The target was human PRELI domain-containing protein 2 (PRELID2).

Target sequence: MGVSVDVHQVYKYPFEQVVASFLRKYPNPMDKNVISVKIMEEKRDESTGVIYRKRIAICQNVVPEILRKSLSTLVILCWKKVSILKVPNIQLEEESWLNPRERNMAIRSHCLTWTQYASMKEESVFRESMENPNWTEFIQRGRISITGVGFLNCVLETFASTFLRQGAQKGIRIMEMLLKEQCGAPLAE

Starting nanobody, numbered sequentially along the chain: EVQLVESGGGLVQPGGSLRLSCAASGFTFSSYNMYWVRQAPGKGLEWVSEISYSGSSTKYPDSVKGRFTISRDNAKNTLYLQMNSLRPEDTAVYYCARDTPEYWFALLEGSEPYFDYRGQGTLVTVSS

Backbone model:
Amino acid sequence: MGVSVDVHQVYKYPFEQVVASFLRKYPNPMDKNVISVKIMEEKRDESTGVIYRKRIAICQNVVPEILRKSLSTLVILCWKKVSILKVPNIQLEEESWLNPRERNMAIRSHCLTWTQYASMKEESVFRESMENPNWTEFIQRGRISITGVGFLNCVLETFASTFLRQGAQKGIRIMEMLLKEQCGAPLAE
Amino acid sequence: EVQLVESGGGLVQPGGSLRLSCAASGFTFSSYNMYWVRQAPGKGLEWVSEISYSGSSTKYPDSVKGRFTISRDNAKNTLYLQMNSLRPEDTAVYYCARDTPEYWFALLEGSEPYFDYRGQGTLVTVSS
Repeated sequence: MGVSVDVHQVYKYPFEQVVASFLRKYPNPMDKNVISVKIMEEKRDESTGVIYRKRIAICQNVVPEILRKSLSTLVILCWKKVSILKVPNIQLEEESWLNPRERNMAIRSHCLTWTQYASMKEESVFRESMENPNWTEFIQRGRISITGVGFLNCVLETFASTFLRQGAQKGIRIMEMLLKEQCGAPLAE
Repeated sequence: EVQLVESGGGLVQPGGSLRLSCAASGFTFSSYNMYWVRQAPGKGLEWVSEISYSGSSTKYPDSVKGRFTISRDNAKNTLYLQMNSLRPEDTAVYYCARDTPEYWFALLEGSEPYFDYRGQGTLVTVSS
């Protein structure tokens, strides 16, 4: 059992501008939770033009604050019982496949922290819009499955889905800010 | 919960027509591009049509172009596939699917596309 959050957004900017803004997304004044990002691997496939990249991001662990602010007694008990939720930072692995010829980019990330208790995975795609070649579609699915805390698994998954949704909205706001700053007003048509 | 329910399949003679329907619920249907895919006996999934979220743009592979027409009614949360001039090689179970990252990653990895949302599909058999 687990929870997932789906996001769909149309950025009214061309693919290349959206990807450039995505790649500059960190550090950003609106996203203080990402501490550092390091490129671990990059490969270019000459036959297709696809650029693969693996990055490791270190982020502040905001889970303890979210759990502590909960009004639910069960969530507070989970906070007190599971000490590994209190680690100061979490590590995320991100892989990306940028295809400039087809004007799409696929991104997969997962959490390297807490793997014996939880699976946290996110998959995203940027693509040129079928409706307007000057626009970019973004689709994303985040998934969390928690298995290591017994009867509190569902309670934690419910809170995690709220966190995923809020994070997705914050990511969209950051992207729109970067695009407006870099490229000006959105392209209407 | 996301649900996609396919209907309209059946047995038809070569050259015949069928119209498939897909009822969608549990998500904002009008925000997503949609696909029809099919699986012939003993084969992997094959993409057969794509339609944009508003319905203004469609794509088809050469194998069905000119014979199949995808459409959608966003007010009724329903996706359609009109299949004309059917051939025996069109025999398959047909599934509707939402545009999801899993589809893209299945293509990248060289595996069969997996769509997170599956109904039973609807069987189309074209035979004399």

All structures and binding outcomes here were predicted by computation, and none came from an assay.

If the starting binder took on S56H+P101L, the prediction was that its engagement with the target would be impaired. In CDR2, S56 had hydrogen-bonded to target E131, which H56 only grazed. In CDR3, L101 reached target S124 and V125 but left Q140. Binder E50 also lost its salt bridge to target R127. The lost polar contacts or the loss of proline's rigidity may have been responsible. The starting design remained the incumbent.

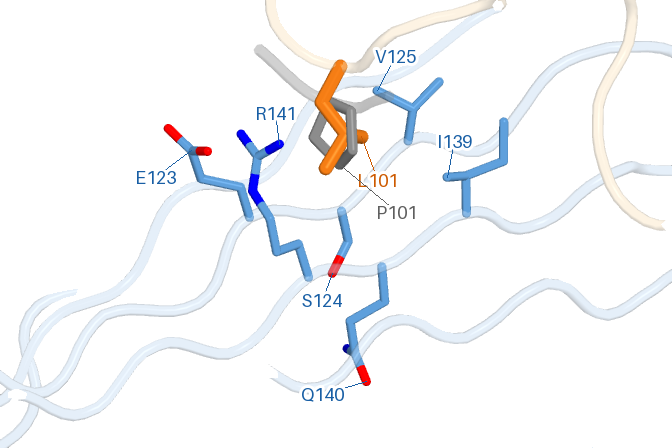
P101L beside target E123, V125, I139 and R141, with the old side chain gray, the new one orange and target residues blue. These views use one predicted model apiece and draw its polar contacts as dashes; some don't hold up in repeat predictions, and the text doesn't count them.

The binder bearing D99E+T100N was predicted to stick far worse than the incumbent. In CDR3, D99 had formed a salt bridge with target R127, and T100 had brushed target I139 and R141. The mutant could not be placed reliably on the target, so no new contacts explained the drop. It was discarded.

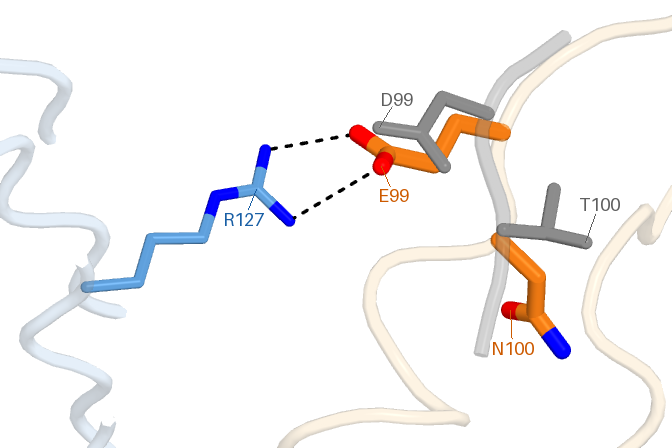
D99E+T100N near target R127, with the old binder laid onto the new pose.

The binder was altered by D99E+S111D, and its modelled grip tightened greatly. E99 kept the salt bridge to target R127, still near the like-charged E137, and added packing on target I139. Binder T100 settled against target R141, while CDR3 position 111 made no lasting contact before or after. Glutamate's extra methylene may have improved the fit, though neither mutation was isolated. Evidently E99 could be accommodated with T100 beside it. This mutant became the incumbent.

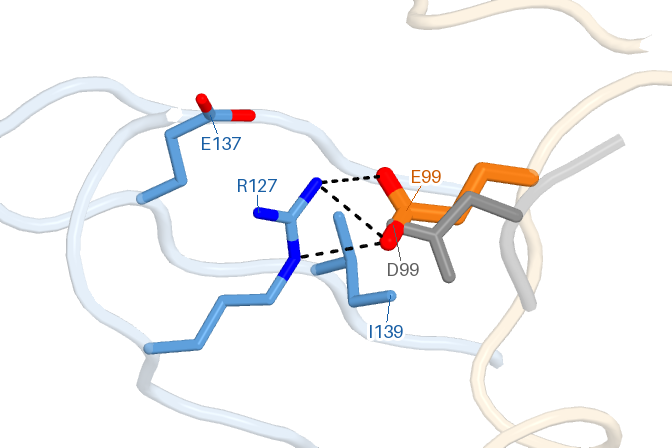
D99E with target R127, E137 and I139.

The predicted effect of L108W+D111S on binding was strongly detrimental. In CDR3, W108 lay against target W97 just as leucine had, and binder position 111 stayed clear of the target. The contacts did not explain the loss, and the incumbent stood.

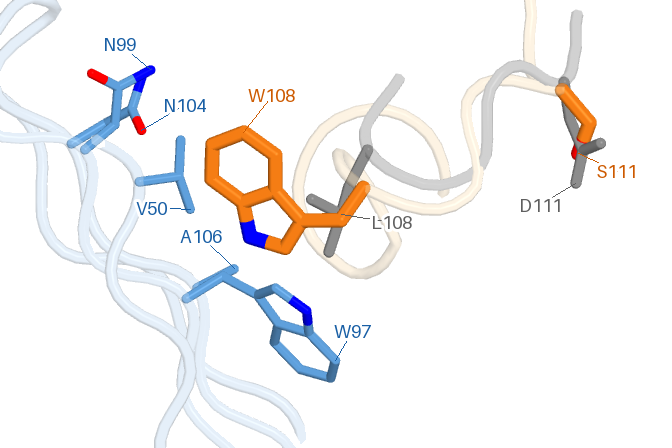
L108W+D111S with target V50, W97, N99, N104 and A106.

Note on Y32W+L108Y: predicted binding stayed about level. In CDR1, Y32 had rested on target H8, whereas W32 also covered D6, V7 and I139. Binder Y108 extended leucine's contact with target W97 to V50, N99 and A106, and hydrogen-bonded to target N104. The broader footprint brought no clear gain, and neither mutation was kept.

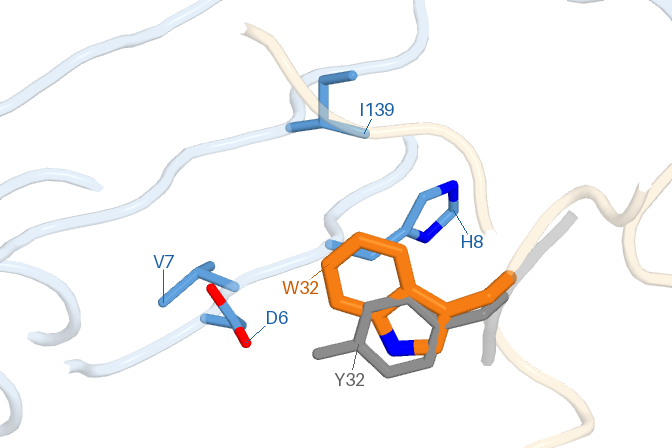
Y32W with target D6, V7, H8 and I139.

If the binder took on D111S+Y114E, its engagement was expected to be roughly preserved. Neither CDR3 position held a steady target contact in either form. Since D111S was tolerated here, the earlier loss with L108W+D111S may have reflected tryptophan's bulk, although Y114E complicated the comparison. The incumbent was retained.

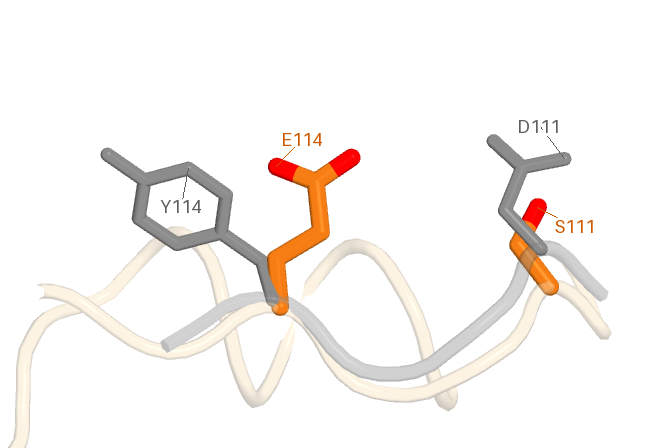
D111S+Y114E, with no target residue close enough to draw.

The binder bearing Y32W+L108M+Y117L was predicted to stick better than the incumbent, and replaced it. W32 again spread from target H8 onto D6, V7 and I139, plausibly because its larger ring covered more of these strands. M108 lay against target N104, where leucine had met target W97. In CDR3, Y117 had touched target D6 and R141 at the start but no longer did so steadily, and L117 made no lasting contact either. The gain could not be assigned to one mutation, especially as W32 had also appeared in a neutral mutant.

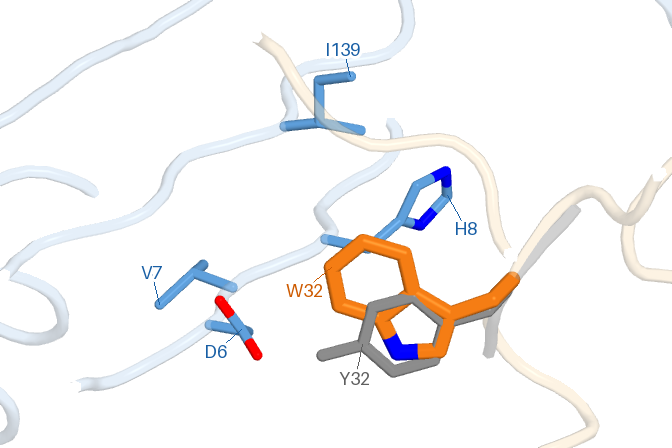
Y32W against target D6, V7, H8 and I139.

The binder was altered by M108Y alone, and its computed grip stayed much as it was. Methionine had touched only target N104. Tyrosine hydrogen-bonded to that residue and lay across target V50, W97, N99 and A106. The cost of taking polar groups out of water may have offset the added contacts. The incumbent kept M108.

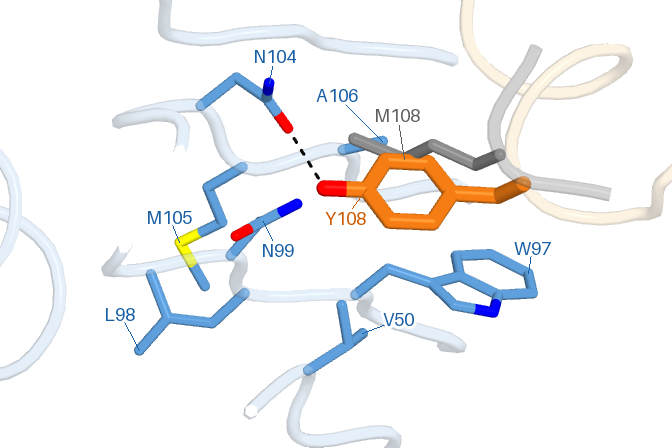
M108Y with target V50, W97, N99, N104 and A106.

The predicted effect of M108Y+Y114Q+F115W+L117E was slightly favorable. Y108 replaced methionine's small contact with the same broad patch as before, now also hydrogen-bonding to the backbone of target N99 and N104. E117 formed a salt bridge with target R141 that leucine could not, although it sat near the like-charged target D6. Binder positions 114 and 115 remained off the interface, and binder R98 and P101 lost packing on target D6 and Q140, respectively. The new polar contacts may have narrowly outweighed these costs, but the mutations' shares were unresolved. All four were carried into the new incumbent.

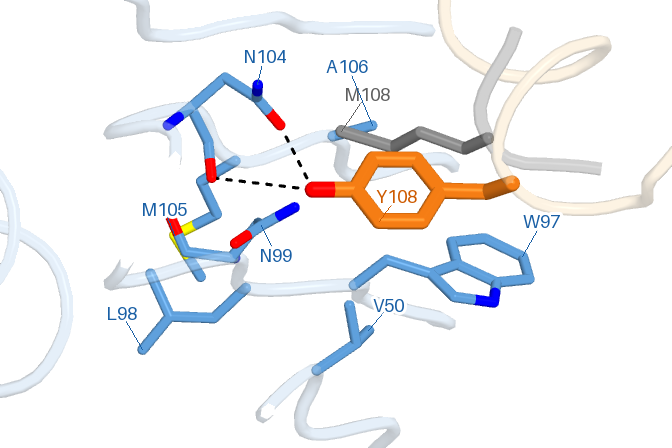
M108Y among target V50, W97, L98, N99, N104, M105 and A106.

Note on D111K+Q114T: computed binding stayed essentially put. Neither position engaged the target before or after, which probably explained why even a charge reversal mattered little. The incumbent stood.

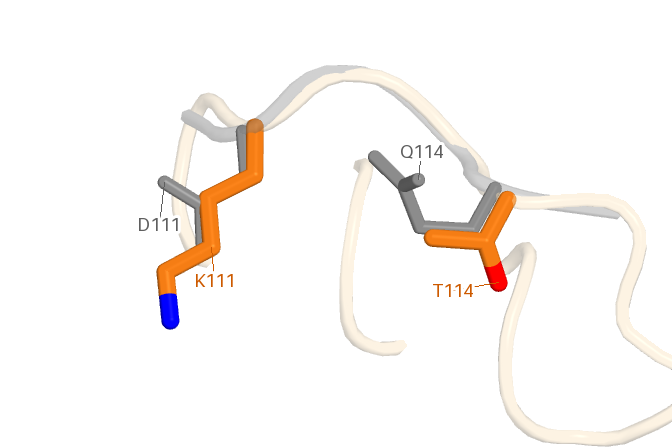
D111K+Q114T, with no target residue near enough to show.

If the binder took on R98K+D111R+Q114T, its engagement was predicted to remain about the same. In CDR3, K98 kept arginine's salt bridge to target D6, suggesting that either positive side chain could serve. K98 also approached target R141, and R111, unlike the aspartate, came near target R108. These like-charge pairings carried no evident net penalty. Binder position 114 stayed out of contact, and the mutant was not adopted.

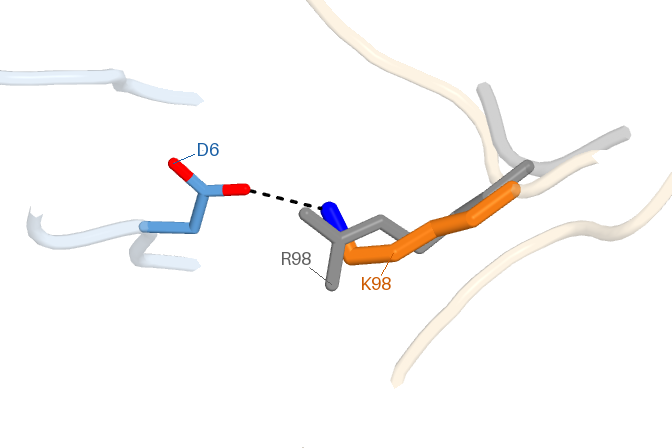
R98K with target D6.

The binder bearing D111K+Q114T+D116Q was expected to stick about as well as the incumbent. In CDR3, the salt bridge from D116 to target R141 became a hydrogen bond from Q116, while the other two positions remained uninvolved. A neutral polar partner may have sufficed because binder E117 still paired with that arginine. The incumbent was unchanged.

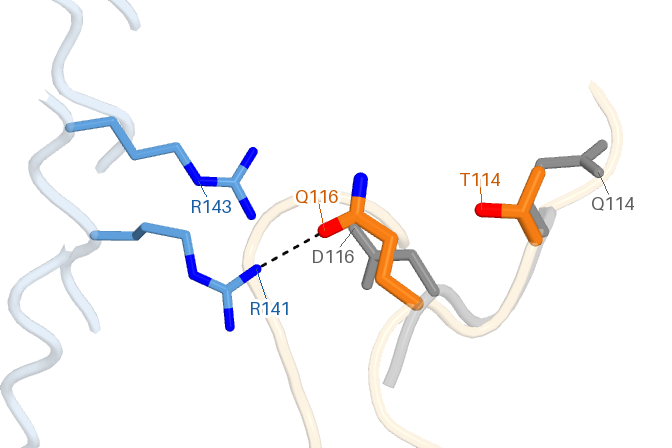
D116Q+Q114T with target R141 and R143.

The binder was altered by Y108R, and its modelled grip was largely maintained. Arginine kept contact with target W97, gave up tyrosine's other packing and hydrogen bonds, and sat near the like-charged target R108. The contacts did not account for this tolerance, though it agreed with the neutral result for M108Y alone. Binder Y108 was retained.

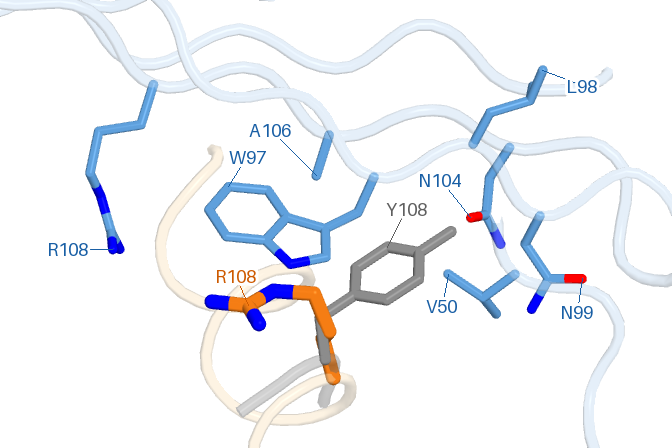
Y108R with target V50, W97, N99, N104, A106 and R108.

The predicted effect of D111K alone was about neutral. Neither aspartate nor lysine made steady contact with the target, so the charge at this binder position appeared to matter little. The mutation was not kept.

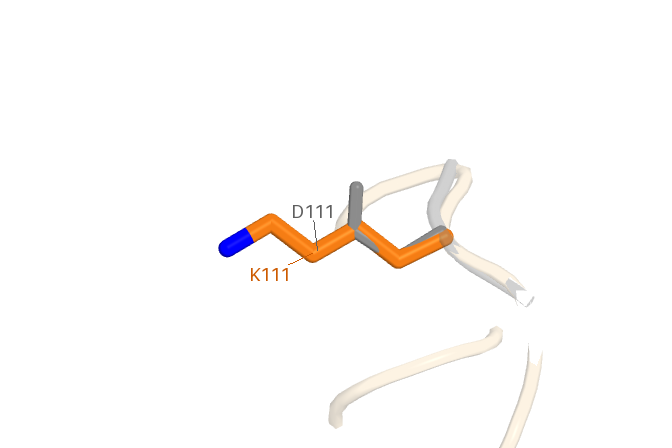
D111K, with no target residue within drawing range.

The best design overall was the starting nanobody with Y32W+D99E+L108Y+S111D+Y114Q+F115W+Y117E. It was predicted to bind far better than the start, and its interface was modelled with confidence.

Final sequence: EVQLVESGGGLVQPGGSLRLSCAASGFTFSSWNMYWVRQAPGKGLEWVSEISYSGSSTKYPDSVKGRFTISRDNAKNTLYLQMNSLRPEDTAVYYCARETPEYWFALYEGDEPQWDERGQGTLVTVSS

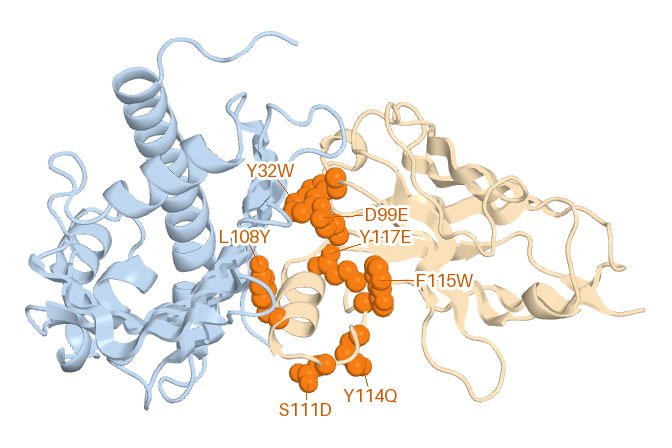
The whole final complex, with the target pale blue, the binder pale orange and side chains that differ from the start as orange spheres.

Overall, the predictions favored a binder that covered the target's strands with rings and met its arginines with acidic side chains. Binder W32 lay over target D6, V7, H8 and I139, and binder P101 over target E123, I139 and R141. Binder W104 and F105, never varied, rested on target V125 and R127 and on the patch around target W97 and A106, respectively. Binder E99 paired with target R127, binder E109 with target R108, and binder D116 and E117 with target R141. The serines of CDR2 supplied hydrogen bonds to the target loop at M130 and E131.

The models accepted arginine or lysine at binder position 98, opposite target D6, and glutamine at 116. Position 108 accommodated leucine, methionine, tyrosine or arginine, and positions 111 and 114 were permissive. The changes to avoid, each seen only as a pair, were S56H+P101L, T100N alongside D99E, and L108W alongside D111S. Added contacts alone did not reliably raise predicted binding.